The target is the anti-sigma F factor antagonist from Clostridia.

Target sequence: MGVSFETLNNTLIIKLNGELDHHSSTYIRDSIDEAILKKNPRNIIFDMSGLNFMDSSGIGVIIGRYKQITSNGGKVGIVSMKPQIKRIYEICGLKRIIPNYDSIKTAIEKL

Starting minibinder sequence: SPPLSPAELKKLDDEFDRILENEELNRTMRKIQKEGANGGPDPDDPDAPTDAEIENLRVKMHGIIDAFFQGEGLAAMLAVLQ

Structure prediction before any mutation:
């Protein structure tokens, strides 16, 4: 499981690769929090194009960062979910909270 | 809403982690994602998630998320799992 970061137009893009679960969630969360502290972005985008699996620990990481960013007046988006991830996003209720966009470009325009 | 302090965020993360380490919910999530990765339901798969399992996951996760954003705290989120 890995995470990488890119900054674009004051948005932090968080690329998730592999599995976001109870084995990886603490490392991934700490990495995201460090990037947010260093870059102080207005908005974040979760790029899930490399994300193959997510359990409830992963949902917690996403929701916590959503709360952090929105409490500071920012916005959060998700792009490029694989079918199995999108089904979790829908069933578990993330869709009610965090919008999904077709691409990073569209997400940046809409955020 | 006022911005969250680092300590407040850590407390919420810790509380949320406790609640979402629920093996019943995680087992259902594993079944759903195996099914989705394989292109959808397979009537011959004995490990396919049941409609009841999917509905249990939906109801509990929606309730936990609602309680979290309403600021109801750990006790309210735990009550959803009961």

All structures and binding outcomes described here come from computation rather than measurement.

## Round 1: Glu35 and Phe69

The binder replacements p.Glu35Met/p.Phe69Leu leave predicted binding about the same. In helix 2, Met35 trades the glutamate's salt bridge with target Arg87 for a backbone hydrogen bond. In helix 3, Phe69 rests against target Ile63, Tyr66 and Ile97, whereas the smaller leucine keeps only Ile97. Binder Phe68 picks up target Tyr66, which may compensate. The starting design remains the template, meaning the best design so far, on which the next round builds.

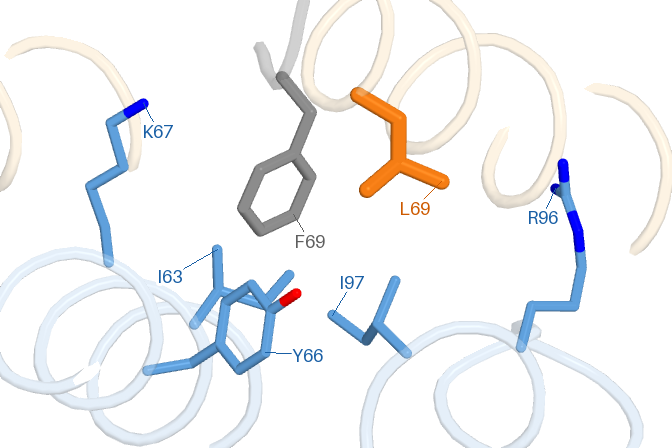
The p.Phe69Leu site, with the old side chain in gray, the new one in orange, and target Ile63, Tyr66, Lys67, Arg96 and Ile97 in blue. Throughout, dashed lines are the polar contacts of just the one model drawn; the text goes by what most predictions agree on, which may be fewer bonds.

## Round 2: Pro6 and Phe69

With p.Pro6Ala/p.Phe69Leu, expected affinity is essentially unchanged. Binder position 6, in helix 1, makes no lasting target contact as either proline or alanine. Leu69 again keeps target Ile97 while giving up Ile63 and Tyr66, suggesting that the aromatic ring is dispensable. Neither replacement is adopted here.

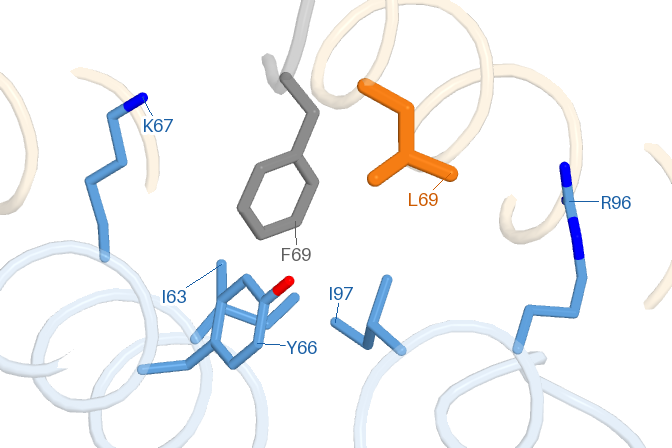
The p.Phe69Leu replacement beside target Ile63, Tyr66, Lys67, Arg96 and Ile97.

## Round 3: Gly36 and Phe69

The pair p.Gly36Val/p.Phe69Leu is predicted to boost binding. Gly36, in binder helix 2, only grazes target Gln84, but valine's branched side chain settles against target Pro83, Gln84 and Arg87. Leu69 behaves as before, and the gain comes even though binder Glu35 loses its salt bridge with target Arg87.

Since Leu69 brings no gain with its earlier partners, the added packing at position 36 is the likelier explanation, although valine is not tested alone. Both replacements enter the template.

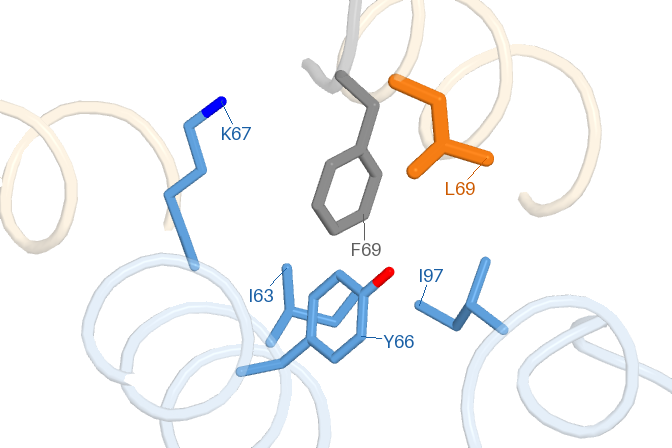
The p.Phe69Leu replacement with target Ile63, Tyr66, Lys67 and Ile97.

## Round 4: Leu4

The modelled interaction holds steady with p.Leu4Tyr. In the binder's N-terminal loop, Leu4 lies against target Lys67 and makes a backbone hydrogen bond to target Ser71. Tyrosine keeps the first contact and loses the second, and its larger ring finds no new partner. The template retains leucine.

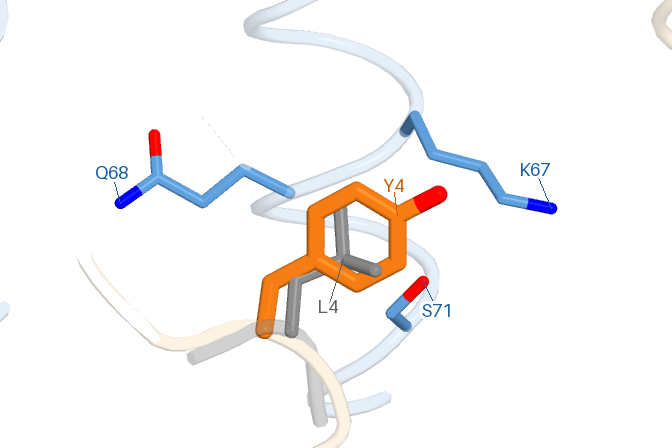
The p.Leu4Tyr replacement near target Lys67, Gln68 and Ser71.

## Round 5: Val80

Predicted affinity hardly moves with p.Val80Ala. This position lies in binder helix 4, and neither side chain has a stable contact with the target, so trimming it removes nothing from the interface. Val80 stays.

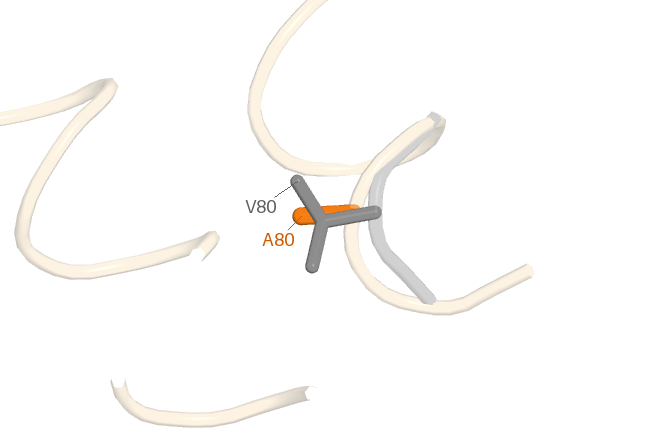
The p.Val80Ala site, with no target residue close enough to draw.

## Round 6: Glu21

The charge reversal p.Glu21Lys is expected to leave affinity about where it is. Glu21 sits in a binder loop and only brushes target His22, Ser56 and Ser57, while lysine has no persistent partner. The position seems too peripheral for its charge to matter much, and the template is unchanged.

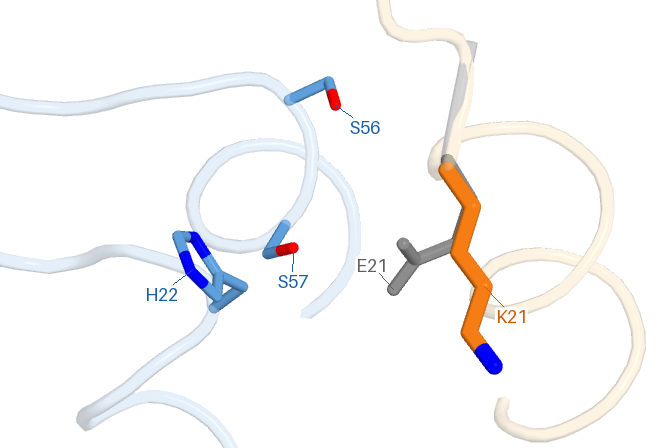
The p.Glu21Lys replacement near target His22, Ser56 and Ser57.

## Round 7: Leu20 and Met29

Combining p.Leu20His/p.Met29Leu makes no appreciable difference to predicted binding. In binder helix 1, Leu20 contacts target Ser56 and Ile59, with a backbone hydrogen bond to Ser56. Histidine instead meets target His22 and hydrogen-bonds to Ser57, possibly an even exchange. In helix 2, Leu29 covers the same target residues as methionine (Asp55, Ser56, Ile59 and Ile88), as suits a similarly sized nonpolar side chain. Neither is carried forward.

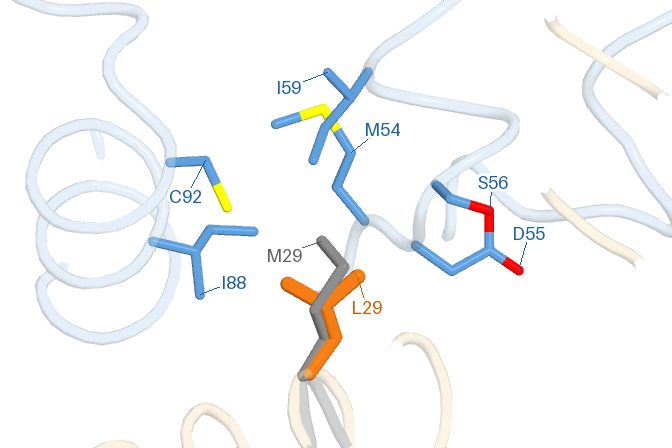
The p.Met29Leu replacement among target Met54, Asp55, Ser56, Ile59, Ile88 and Cys92.

## Round 8: Ile19

The single replacement p.Ile19Val is expected to enhance affinity. Direct contacts do not explain this, because neither residue at this helix 1 position steadily touches the target. Elsewhere, binder Phe16, Ala37 and His62 gain contacts with target Ile59, Gln84 and Cys92, respectively, while binder Ile65 and Phe68 lose target Gly93 and Tyr66. The shorter side chain may let the helices settle a little differently. Val19 joins the template.

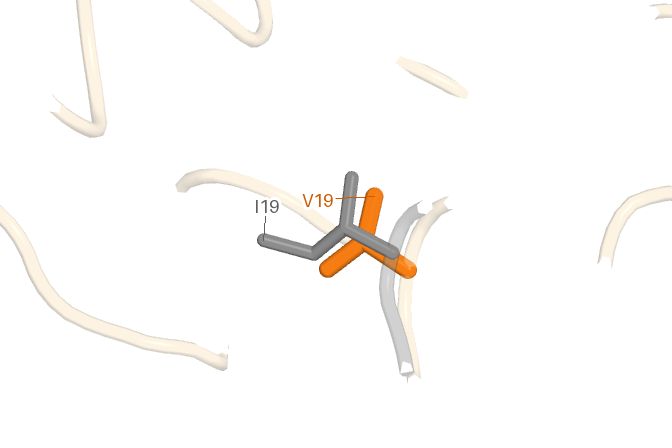
The p.Ile19Val site, with no target residue near enough to be shown.

## Round 9: Gln33

After p.Gln33Met, the modelled interaction is about as strong as before. Gln33, in binder helix 2, fits against target Phe53, Gln84 and Ile88 and hydrogen-bonds to the backbone of target Met54. Methionine loses that bond but packs against all of these residues, so nonpolar contact may make up for the missing amide. The template keeps glutamine.

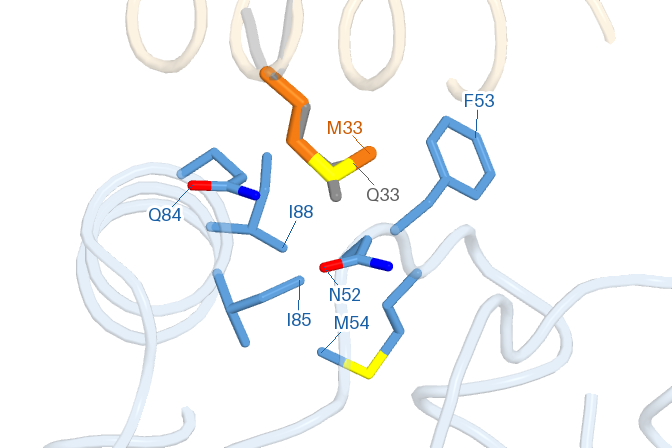
The p.Gln33Met replacement among target Asn52, Phe53, Met54, Gln84, Ile85 and Ile88.

## Round 10: His62

The replacement p.His62Arg is predicted neither to boost nor to diminish binding. From binder helix 3, His62 hydrogen-bonds to target Arg96 and to the target backbone at Ile91 and Gly93. Arginine bonds to the backbone at Glu90 and Ile91 and preserves the packing against target Cys92 and Gly93. It also brings a positive charge close to Arg96, which may cancel any benefit of its reach. His62 remains.

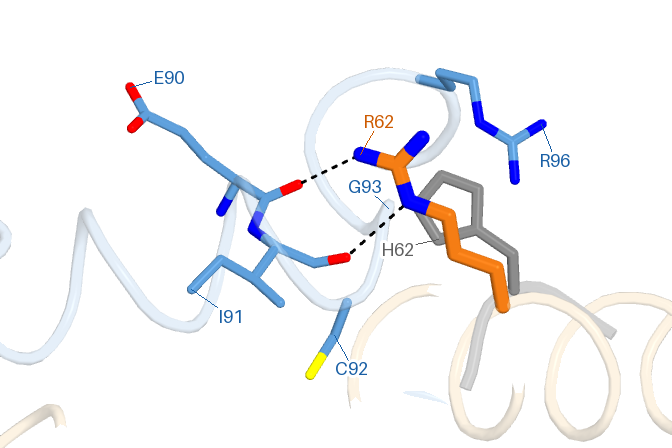
The p.His62Arg replacement facing target Glu90, Ile91, Cys92, Gly93 and Arg96.

## Round 11: Ser1 and Ile54

The modelled interaction gets weaker with p.Ser1Trp/p.Ile54Tyr. At the binder's N-terminus, serine scarcely reaches target Ser71. Tryptophan lies against target Tyr66, Lys67 and Ser71 and hydrogen-bonds to Thr70 and the Lys67 backbone. In helix 3, Tyr54 contacts target Ile91 just as isoleucine does.

These contacts do not account for the decline. Pinning down a flexible terminus or accommodating a bulky ring could carry a cost, but the two effects cannot be separated. The pair is dropped.

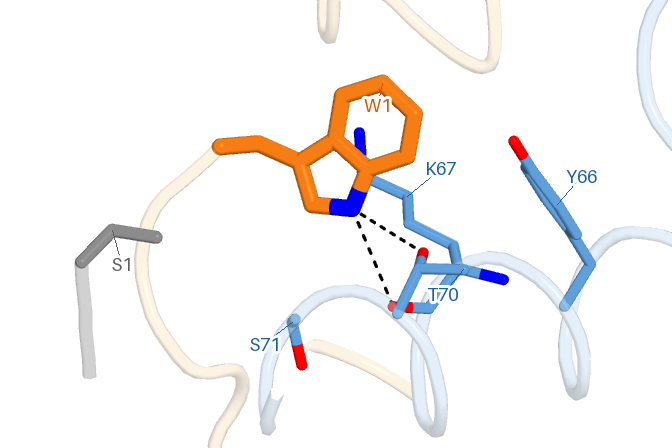
The p.Ser1Trp replacement near target Tyr66, Lys67, Thr70 and Ser71, with the old binder overlaid on the new pose.

## Round 12: Lys11 and Ile32

Expected affinity stays level with p.Lys11Val/p.Ile32Val. Binder position 11, in helix 1, has no regular target partner before or after. In helix 2, Val32 still reaches target Arg87, Ile88 and Ile91, so a slightly smaller branched side chain appears sufficient for this patch. The template is left as it is.

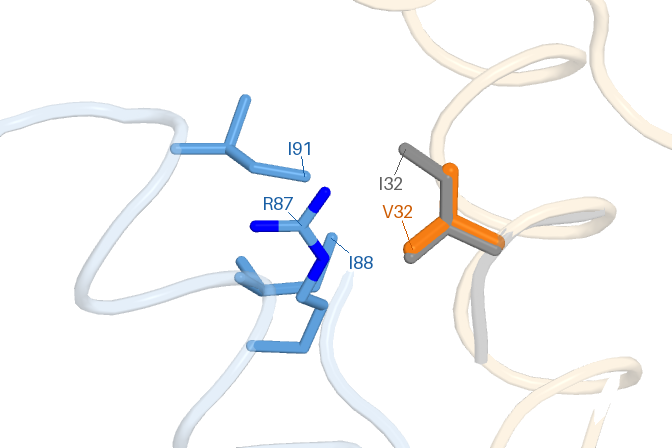
The p.Ile32Val replacement against target Arg87, Ile88 and Ile91.

## Round 13: Asp13 and Leu57

Introducing p.Asp13Tyr/p.Leu57Tyr has little net effect on predicted binding. Asp13, in binder helix 1, touches target Arg29 and forms a salt bridge with Arg65, but also sits near the target's negatively charged Asp33. Tyrosine exchanges this mixed environment for packing on target Gly64 and hydrogen bonds to the backbone of Gly64 and Gln68.

In helix 3, Tyr57 keeps leucine's contacts with target Ile91 and Cys92. Binder Leu4 and Leu9 lose some packing, so gains and losses may balance. Neither tyrosine is retained.

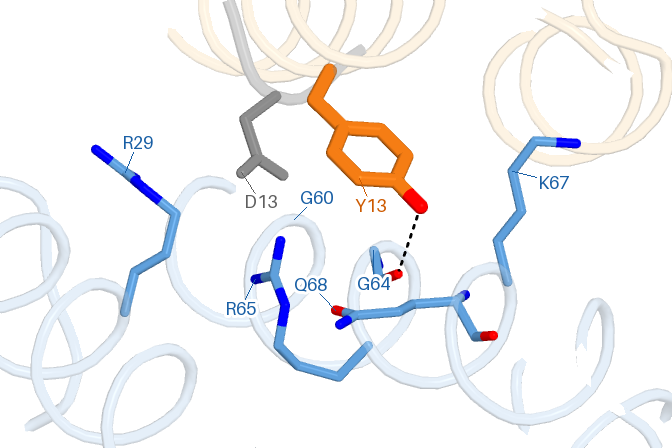
The p.Asp13Tyr replacement with target Arg29, Gly60, Gly64, Arg65, Lys67 and Gln68.

## Round 14: Leu9 and Phe68

Together, p.Leu9Phe/p.Phe68Trp are predicted to diminish binding. Phe9, in binder helix 1, meets the same target residues as leucine: Gly64, Arg65 and Gln68. In helix 3, Trp68 keeps target Ile63 and Lys67 but swaps Gly64 for Tyr66. Meanwhile, binder Asp13 and Phe16 lose their packing against target Arg29 and Ile59, respectively. Extra bulk against this target helix may displace neighboring contacts, though neither replacement can be blamed individually. Both are discarded.

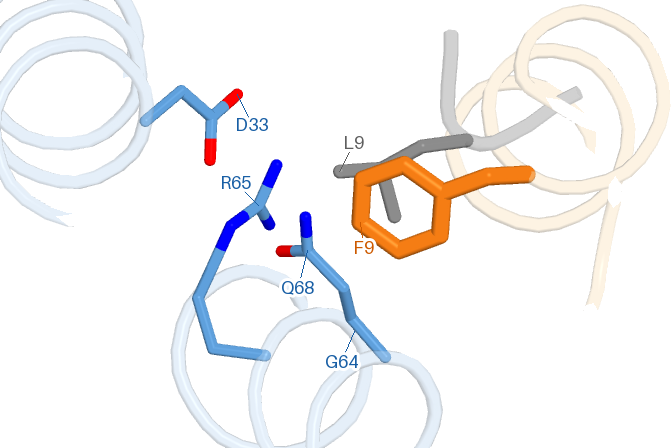
The p.Leu9Phe replacement beside target Asp33, Gly64, Arg65 and Gln68.

## Round 15: Ala37 and Asp66

No real shift in affinity is expected from p.Ala37Tyr/p.Asp66Trp. Ala37, in binder helix 2, rests on target Gln84, which tyrosine only skims. In helix 3, Trp66 gives up the aspartate's salt bridge with target Arg96 and finds no stable substitute. That bridge may therefore contribute little, as is common for ion pairs exposed to water. The template takes neither replacement.

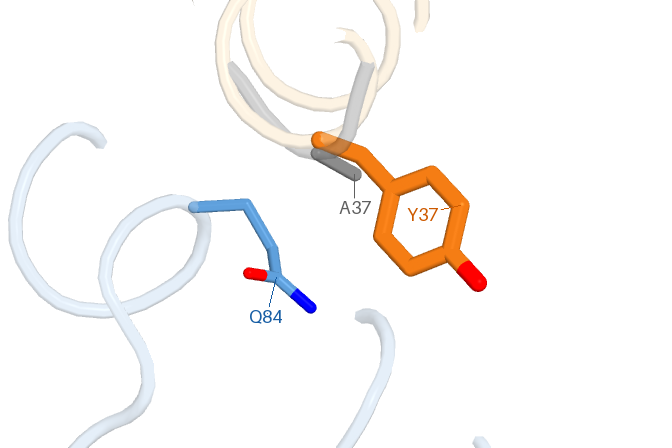
The p.Ala37Tyr replacement next to target Gln84.

## Round 16: Leu12 and Asp17

With p.Leu12Glu/p.Asp17Met, both in binder helix 1, the modelled interaction gets stronger. Leu12 simply leans on target Lys67, whereas glutamate forms a salt bridge with it. Met17 abandons the aspartate's bridge with target Arg29 and lies across target Ser57, Gly60 and Val61. Glycine leaves room on a helix surface that a flexible nonpolar side chain can fill.

Binder Asp14 now pairs with target Arg29, which plausibly softens the loss of Asp17, although binder Lys10 comes near that same positive charge and Leu4 and Leu9 lose some packing. Either replacement or both could drive the gain, and both enter the template.

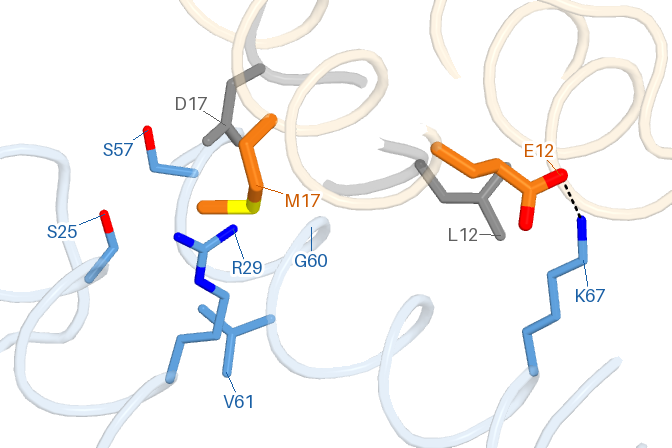
The p.Leu12Glu/p.Asp17Met replacements with target Ser25, Arg29, Ser57, Gly60, Val61 and Lys67.

## Round 17: Val36

Predicted binding is much the same after p.Val36Met. From binder helix 2, methionine touches target Pro83, Gln84 and Arg87, as valine already does. This patch seems to accept either nonpolar side chain without rewarding extra length, and Val36 stays.

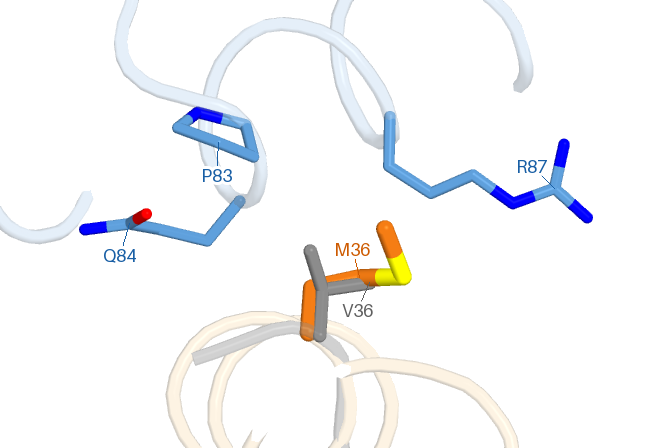
The p.Val36Met replacement against target Pro83, Gln84 and Arg87.

## Round 18: Asp14 and Glu23

The pair p.Asp14Leu/p.Glu23Lys leaves expected affinity comparable to the template's. In binder helix 1, Leu14 makes only glancing contact with target Arg29 in place of a salt bridge, and binder Asp13 loses its bridge to that arginine too. Position 23, in helix 2, has no sustained target contact either way. Charge pairing with Arg29 thus appears dispensable here. Neither replacement is kept.

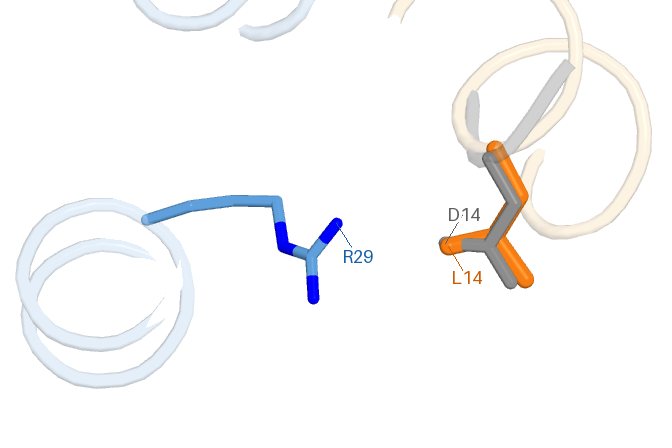
The p.Asp14Leu replacement near target Arg29.

## The resulting design

The best design overall is the template from round 16, which carries p.Leu12Glu/p.Asp17Met/p.Ile19Val/p.Gly36Val/p.Phe69Leu. It is predicted to bind far better than the starting design, and its interface is modelled with confidence.

Final sequence: SPPLSPAELKKEDDEFMRVLENEELNRTMRKIQKEVANGGPDPDDPDAPTDAEIENLRVKMHGIIDAFLQGEGLAAMLAVLQ

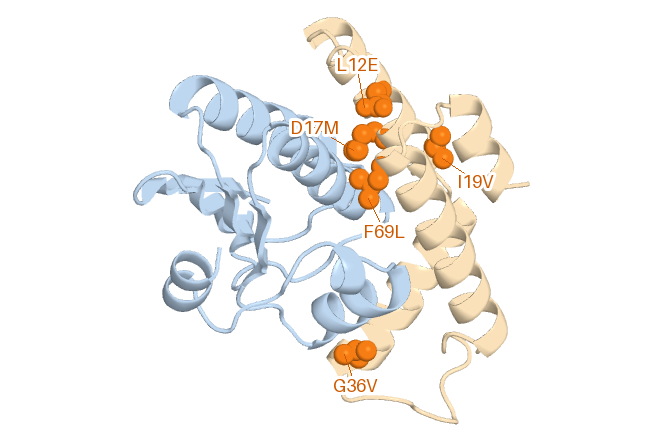
The whole final complex, with the target in pale blue, the binder in pale orange and the side chains that differ from the start as orange spheres.

## What this target wants from a binder

The predictions favor broad nonpolar coverage of two target regions. Along the target helix running from Ser56 through Lys67, the binder supplies Phe16, Met17, Leu20, Ile65, Phe68 and Leu69. Against the target stretch from Pro83 to Cys92, it places Ile32, Val36, Ile54 and Leu57, while binder Met29 and Met61 span both regions. Medium-sized hydrophobic side chains generally suffice. The favored variants have valine or methionine rather than glycine at 36, methionine at 17 together with glutamate at 12, and valine at 19, which seems to act indirectly.

Around this core, the favored design uses binder Asn26, Gln33 and His62 to hydrogen-bond to the target backbone, although methionine at 33 and arginine at 62 do about as well. Acidic binder residues face target Lys67, Arg29, Arg65 and Arg96, but several of the bridges to arginine can be lost with little predicted cost.

The predictions give no reason to add aromatic bulk where a smaller residue already makes contact. Such variants are neutral at best, and the combinations to avoid are Trp1 with Tyr54 and Phe9 with Trp68, both of which are expected to reduce affinity.